# Minibinder variants against an HNH domain-containing protein

Target, an HNH domain-containing protein: MSMFNEVRAVPKPTFKRRVKKQKDRGKITSKVLAEVWERDKGCCVLCKKSSKQVWTLEGHHIIFRSQGGTGEPWNVALACGPVTQSGTCHWKAHNTRAGRLAFIEYQQKTLLPFYQGGAS

Starting binder: GPPLAELEAEPLWREFSPAERRLLRRAYRRFGGLVTPLQLLRFVAELRRKGVSARRLARRLRKAARGGSEAEFHAQFLPV

None of these binders has been made or tested, so all structures and binding effects are predictions.

## Trial 1: Glu70Lys + Glu72Ala + Ala75Leu

Against the starting parent, Glu70Lys + Glu72Ala + Ala75Leu is predicted to give a poorer binder. In the parent's last helix, Glu70 rests on target Trp37, Glu72 grazes target Ala34, and Ala75 fits against target Ser30, Leu33 and Ala34. The variant cannot be placed reliably on the target. Crowding by leucine or the shift toward positive charge could be responsible, and the parent stays.

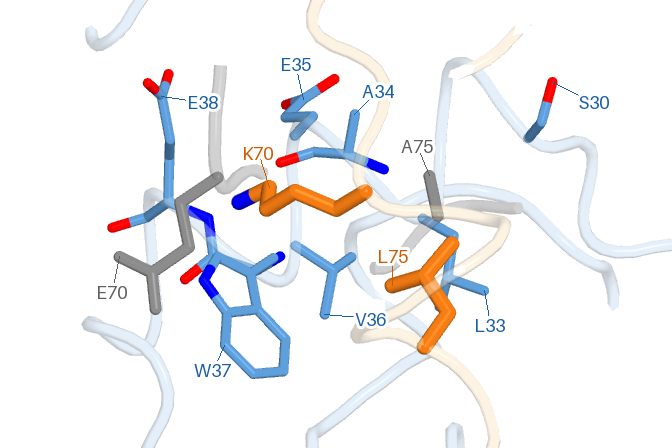
Ala75Leu and Glu70Lys overlaid on the parent's pose near target Ser30, Leu33, Ala34 and Trp37, with old side chains gray, new ones orange and target residues blue. Only one of the repeated predictions is pictured each time, with dashes for its possible hydrogen bonds; a bond that most other predictions lack is treated as absent in the text.

## Trial 2: Pro3Ser + Leu23Val + Phe43Ala

For this binder, Pro3Ser + Leu23Val + Phe43Ala helps predicted binding. The positions lie in the N-terminal loop, third helix and fourth helix respectively, and none touches the target steadily before or after. Elsewhere, binder Ala71 loses its contact with target Ala34, and binder Glu46 comes close to the similarly charged target Glu58. Neither shift explains the gain. This variant becomes the parent, carrying all three mutations forward.

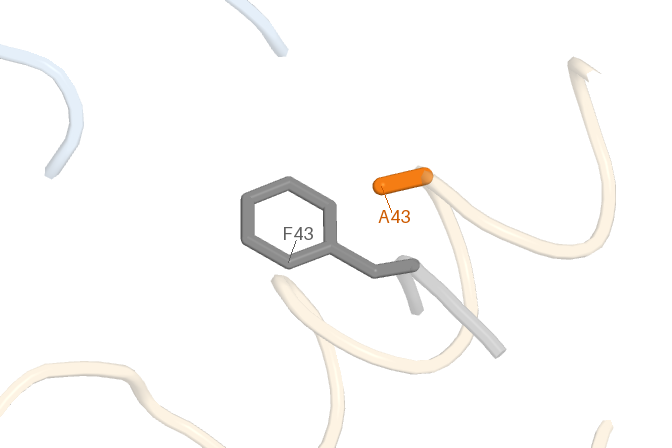
Phe43Ala, with no target residue near enough to be drawn.

## Trial 3: Leu78Phe

The binder with Leu78Phe is expected to bind much less avidly than the parent. Binder Leu78, in the C-terminal loop, nestles against the target's Trp37, Leu57, Glu58 and its own Leu78. With phenylalanine, no dependable binding arrangement emerges. The ring is still hydrophobic but larger and flatter, which suggests that shape matters here.

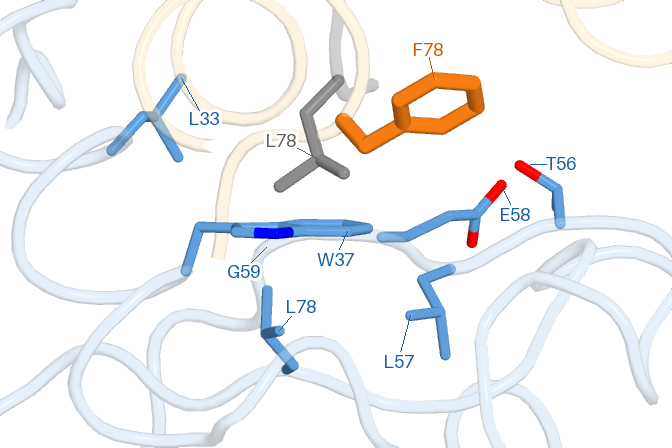
Leu78Phe overlaid on the parent's pose beside target Trp37, Leu57, Glu58 and Leu78.

## Trial 4: Gln39Met + Glu70Leu + Leu78Phe

Taken as a whole, the Gln39Met + Glu70Leu + Leu78Phe variant is predicted to bind far less tightly than the parent. Gln39, in the binder's fourth helix, hydrogen-bonds to target Ser51, a role methionine fills poorly, while binder Glu70 only brushes target Trp37. The new contacts are uncertain. Leu78Phe causes a large predicted loss by itself, so the other two mutations cannot be judged.

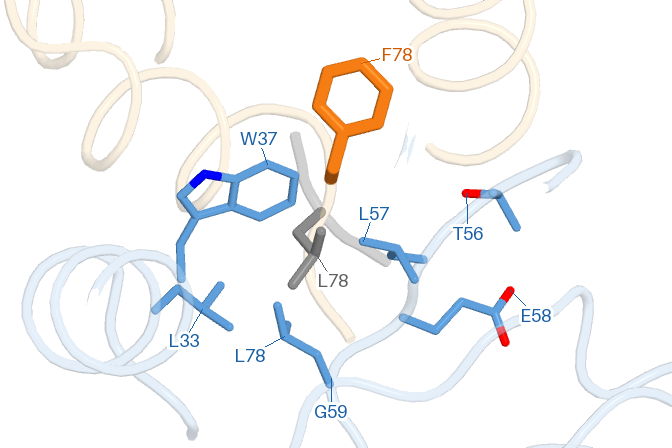
Leu78Phe from this variant, set on the parent's pose near target Trp37, Leu57 and Glu58.

## Trial 5: Leu78His

Leu78His registers as a large computed regression from the parent. Histidine brings a polar ring to the spot where leucine meets target Trp37 and Leu57, and the binder's placement becomes doubtful. Burying the ring nitrogens without hydrogen-bond partners would probably be costly.

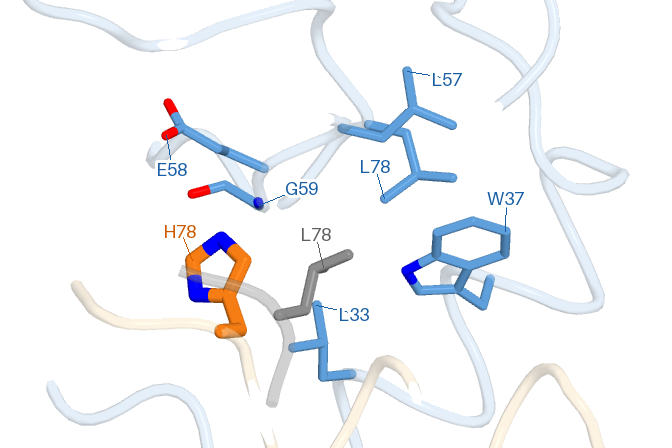
Leu78His with target Leu33, Trp37, Leu57 and Glu58.

## Trial 6: Arg42Ala + His74Ile + Leu78Ser

Compared with the parent, Arg42Ala + His74Ile + Leu78Ser is predicted to leave a much poorer binder. Arg42, in the binder's fourth helix, lies against target Trp55, while binder His74 and Leu78 both meet target Trp37. The variant has no well-defined complex. Alanine and serine likely remove packing from both tryptophans, though no mutation's share can be isolated.

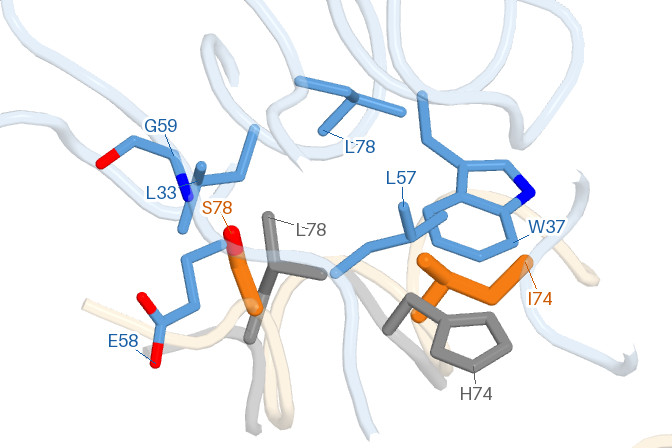
Leu78Ser and His74Ile superimposed on the parent's pose near target Leu33, Trp37 and Leu57.

## Trial 7: Ala75Gln

In this binder, Ala75Gln severely hinders modelled binding. The alanine methyl group sits against Ser30, Leu33 and Ala34 of a target helix, whereas glutamine's contacts cannot be assigned. Closely packed helices leave little room, so a long polar side chain may force them apart.

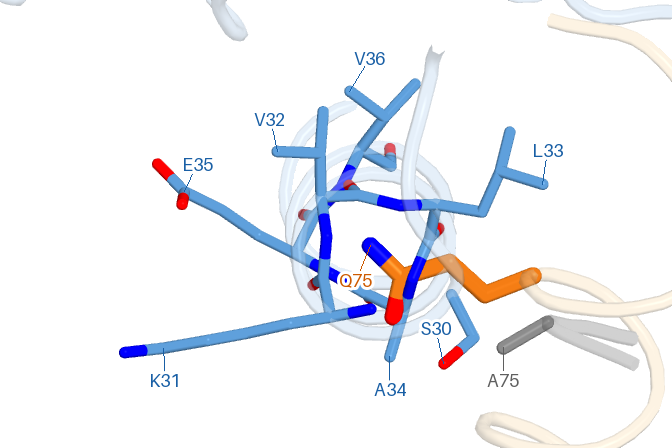
Ala75Gln on the parent's pose, facing target Ser30, Leu33 and Ala34.

## Trial 8: Arg42Met

With Arg42Met, the binder is expected to hold the target far less avidly than the parent does. Arginine's contact with target Trp55 gives way to an uncertain interface. Methionine keeps a long, flexible chain but lacks the guanidinium group, which can stack on aromatic rings and donate hydrogen bonds. Length alone seems insufficient.

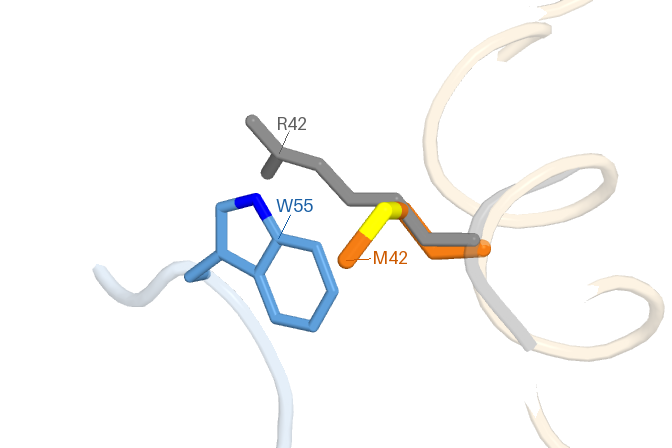
Arg42Met overlaid on the parent's pose beside target Trp55.

## Trial 9: Leu78Glu

Taken alone, Leu78Glu is predicted to make binding much weaker than the parent's. Leucine's packing against target Trp37 and Leu57 has no reliable counterpart in the variant. A carboxylate is probably unwelcome on this hydrophobic patch, and target Glu58 could also repel it.

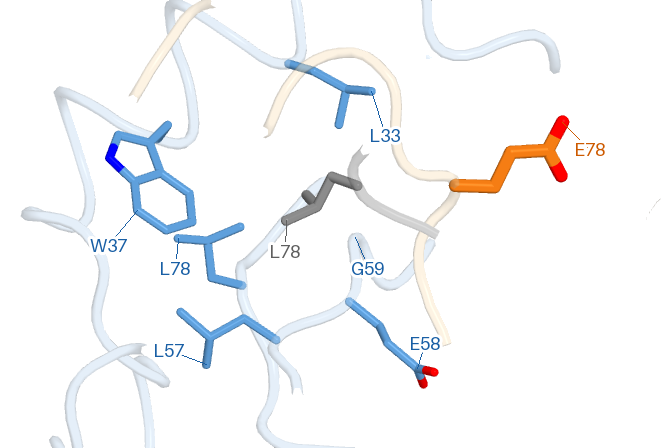
Leu78Glu set on the parent's pose near target Trp37, Leu57 and Glu58.

## Trial 10: Arg42Leu + Glu70Tyr + Pro79Lys

Arg42Leu + Glu70Tyr + Pro79Lys marks a steep predicted decline from the parent. Binder Pro79 touches target Glu58 and forms a backbone-to-backbone hydrogen bond with target Gly59, and lysine could loosen this loop. The binder also loses the arginine on target Trp55 and gains bulk near target Trp37. Its orientation is unresolved, and the three effects cannot be separated.

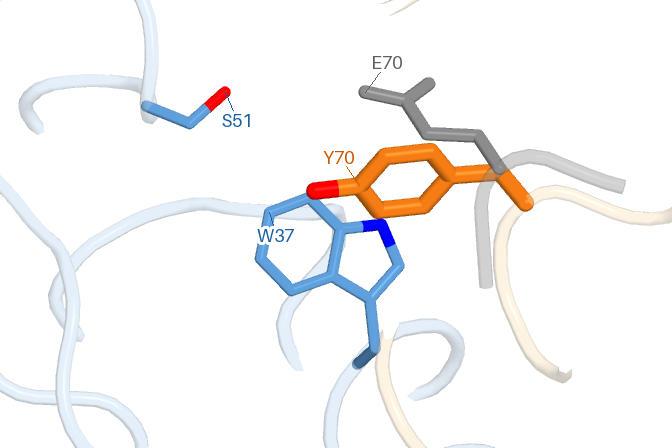
Glu70Tyr on the parent's pose with target Trp37 and Ser51.

## Trial 11: Leu78Tyr

Against the parent, Leu78Tyr is predicted to produce a far poorer binder. Where leucine fits among target Trp37, Leu57 and Glu58, tyrosine yields no trustworthy fit. As with phenylalanine and histidine, a rigid ring appears unable to replace the branched aliphatic chain.

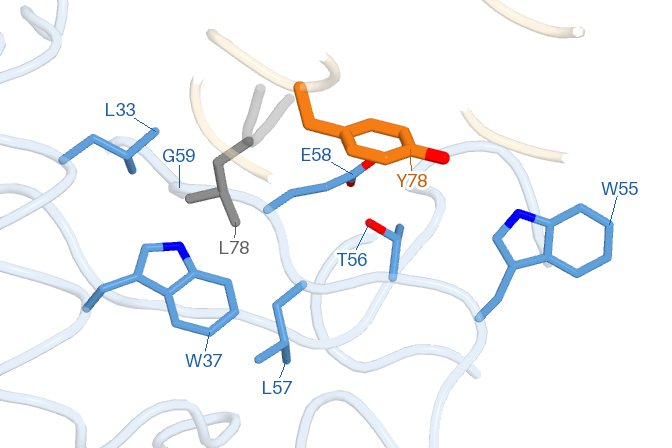
Leu78Tyr with target Trp37, Trp55, Leu57 and Glu58.

## Trial 12: Arg42Tyr

For this binder, Arg42Tyr hinders predicted binding, though less severely than Arg42Met. An aromatic ring might recover some of arginine's stacking on target Trp55 while lacking its charge. That remains conjecture, because the variant's contacts are too uncertain to read.

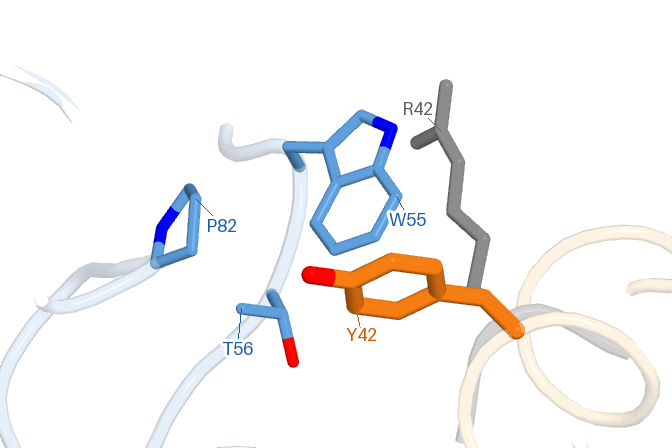
Arg42Tyr superimposed on the parent's pose near target Trp55, Thr56 and Pro82.

## Trial 13: Arg42Val + Ala71Val + Val80Tyr

The binder carrying Arg42Val + Ala71Val + Val80Tyr is expected to bind much less avidly than the parent. Binder Ala71 meets target Glu38, and the binder's terminal Val80 leans on target Ile28 and Leu33. Both grow as the side chain facing target Trp55 shrinks, and no convincing complex results. Crowding, lost reach or both may contribute.

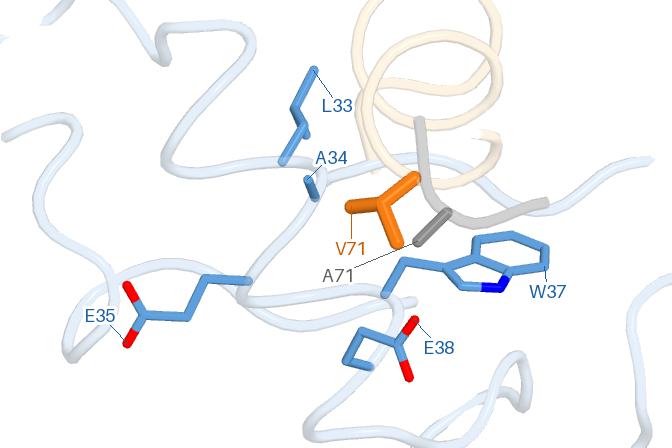
Ala71Val overlaid on the parent's pose near target Ala34, Trp37 and Glu38.

## Trial 14: Glu46Asp + Glu70Gln + Val80Arg

Taken together, Glu46Asp + Glu70Gln + Val80Arg is modelled as binding far less tightly than the parent. Aspartate retains the negative charge near target Glu58, and glutamine alters only a glancing contact with target Trp37. Arginine introduces charge where valine meets the hydrophobic target Ile28 and Leu33. That is a plausible cause, but it is not isolated and the new geometry is uncertain.

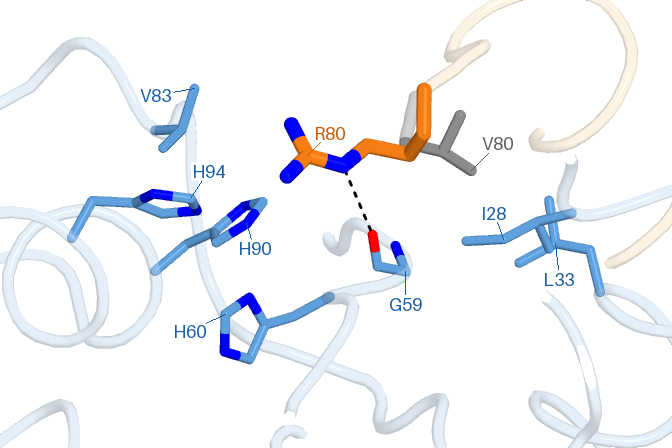
Val80Arg with target Ile28, Leu33, Gly59 and His60.

## Trial 15: Leu34Val + Ala71Leu + Ala75Gly

Leu34Val + Ala71Leu + Ala75Gly is a major computed step back from the parent. Leu34, in the binder's third helix, has no lasting target contact, while the two alanines face the target helix spanning Ser30 to Glu38. The variant finds no clear seat. Leucine may crowd target Glu38, and glycine removes a packing methyl group and tends to destabilize helices.

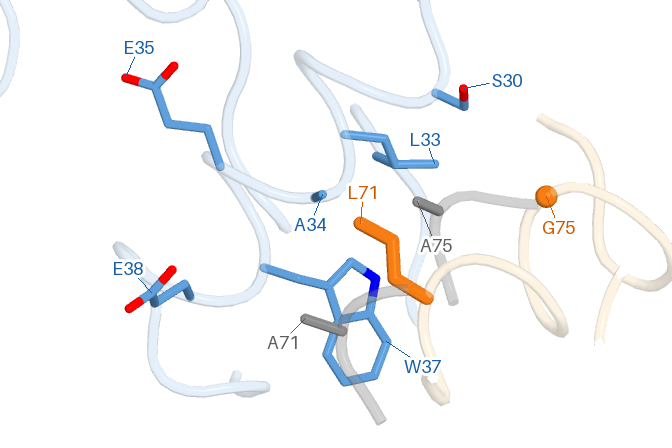
Ala71Leu and Ala75Gly with target Ser30, Ala34, Trp37 and Glu38.

## Trial 16: Ala75Met

Relative to the parent, Ala75Met is predicted to leave a much weaker binder. Alanine's close fit against target Ser30, Leu33 and Ala34 is replaced by an ill-defined interface. Hydrophobic methionine and polar glutamine both fare badly, pointing to size as the likely constraint.

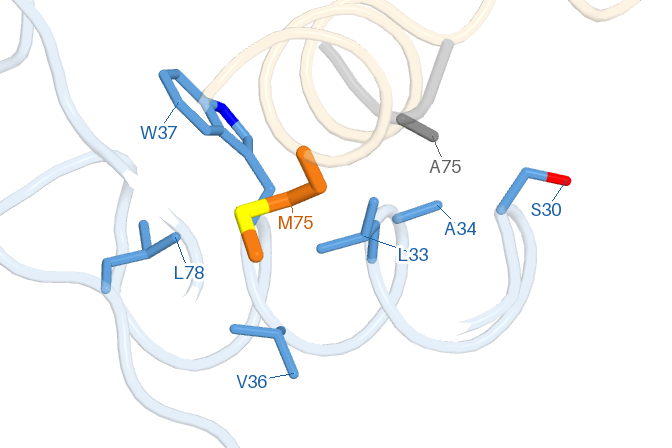
Ala75Met set on the parent's pose beside target Ser30, Leu33, Ala34 and Trp37.

## Trial 17: Arg42Ser

In this binder, Arg42Ser greatly impairs predicted binding. Serine is polar but probably too short to cover target Trp55 as arginine does, and no new contacts can be established. Neither polarity here nor length in methionine appears to substitute for the whole arginine side chain.

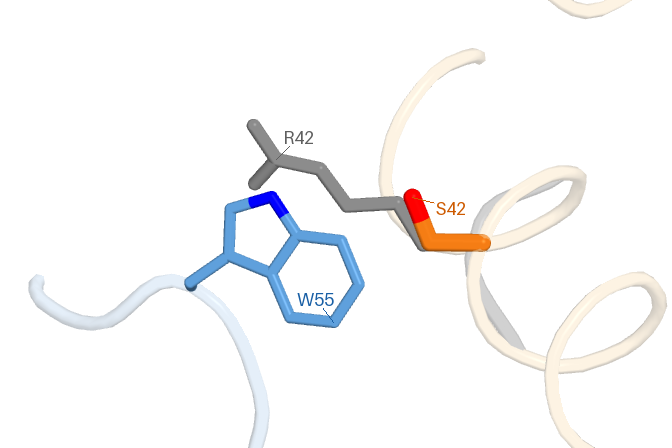
Arg42Ser on the parent's pose next to target Trp55.

## Trial 18: Gln39Thr + Arg42Val + Ala75Trp

With Gln39Thr + Arg42Val + Ala75Trp, the binder is expected to bind far less avidly than the parent. Threonine and valine may fall short of target Ser51 and Trp55, while tryptophan likely overfills the space beside target Leu33 and Ala34. The docking is unreliable, and any of the three could contribute.

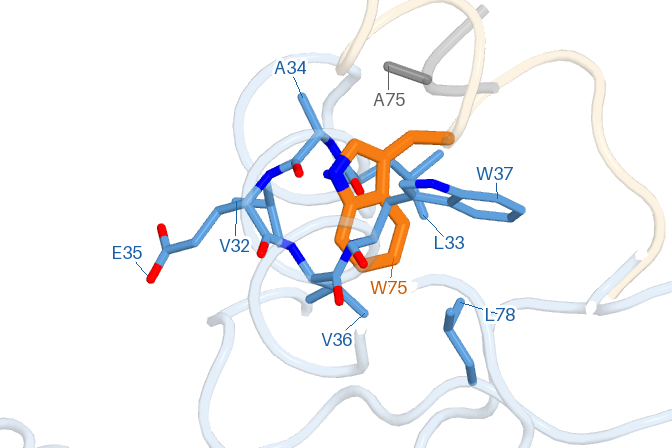
Ala75Trp superimposed on the parent's pose near target Leu33, Ala34 and Trp37.

## Trial 19: Glu46Tyr

On its own, Glu46Tyr is predicted to make binding much tighter than the parent's. Glu46, in the binder's fourth helix, sits near the negative charge of target Glu58. Tyrosine makes no steady target contact, so the gain plausibly comes from relieving that repulsion. Elsewhere, binder Thr36 gains packing with target Lys52, and binder Ala71 regains target Ala34. Binder Ala75 loses touch with target Leu33, as does binder Leu78 with target Leu78. The mutation is kept.

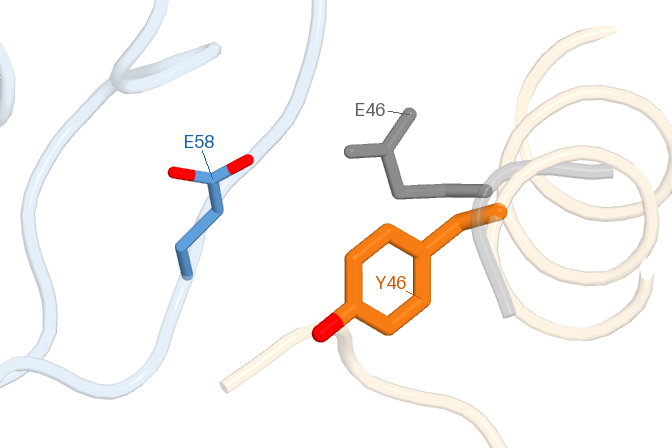
Glu46Tyr with target Glu58.

## Final design: Pro3Ser + Leu23Val + Phe43Ala + Glu46Tyr

The best design combines the mutations of trials 2 and 19. It has a confidently modelled interface and is predicted to bind far better than the start.

Final binder: GPSLAELEAEPLWREFSPAERRVLRRAYRRFGGLVTPLQLLRAVAYLRRKGVSARRLARRLRKAARGGSEAEFHAQFLPV

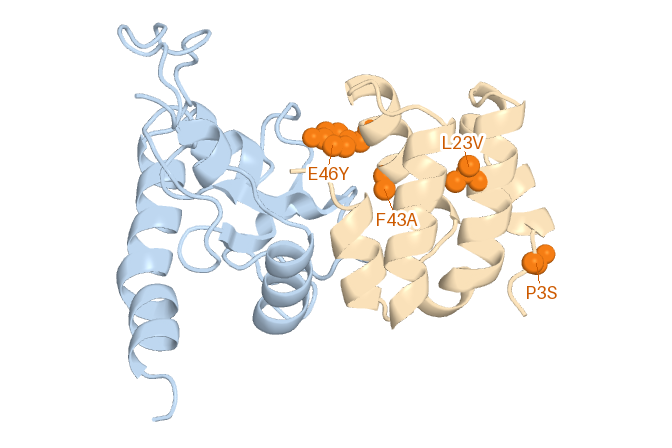
The whole final complex, with the target pale blue, the binder pale orange and side chains that differ from the start as orange spheres.

## What this target wants from a binder

The predictions favor a close fit around target Trp37. Binder Glu70, Ala71 and His74 surround that ring, while Ala75 sits against target Ser30 and Ala34. Alanine is preferred at binder position 75, where longer side chains are costly. It may be preferred at 71 too, although that position changes only alongside others.

In the binder's C-terminal loop, they favor leucine at 78, against target Trp37, Leu57 and Glu58, over aromatic or acidic replacements. Binder Pro79 pairs with the backbone of target Gly59, and binder Val80 offers a compact hydrophobic group to target Ile28 and Leu33, though neither is varied alone.

Around the binder's fourth helix, they favor arginine at 42, which in the final model both covers target Trp55 and hydrogen-bonds to its backbone. Binder Gln39 supplies a polar partner for target Ser51 and joins binder Thr36 against target Lys52. At binder position 46, neutral tyrosine is favored over glutamate.

Overall, the predictions favor designs that keep Arg42 and Leu78, avoid bulk at position 75, and hold negative charge away from target Glu58.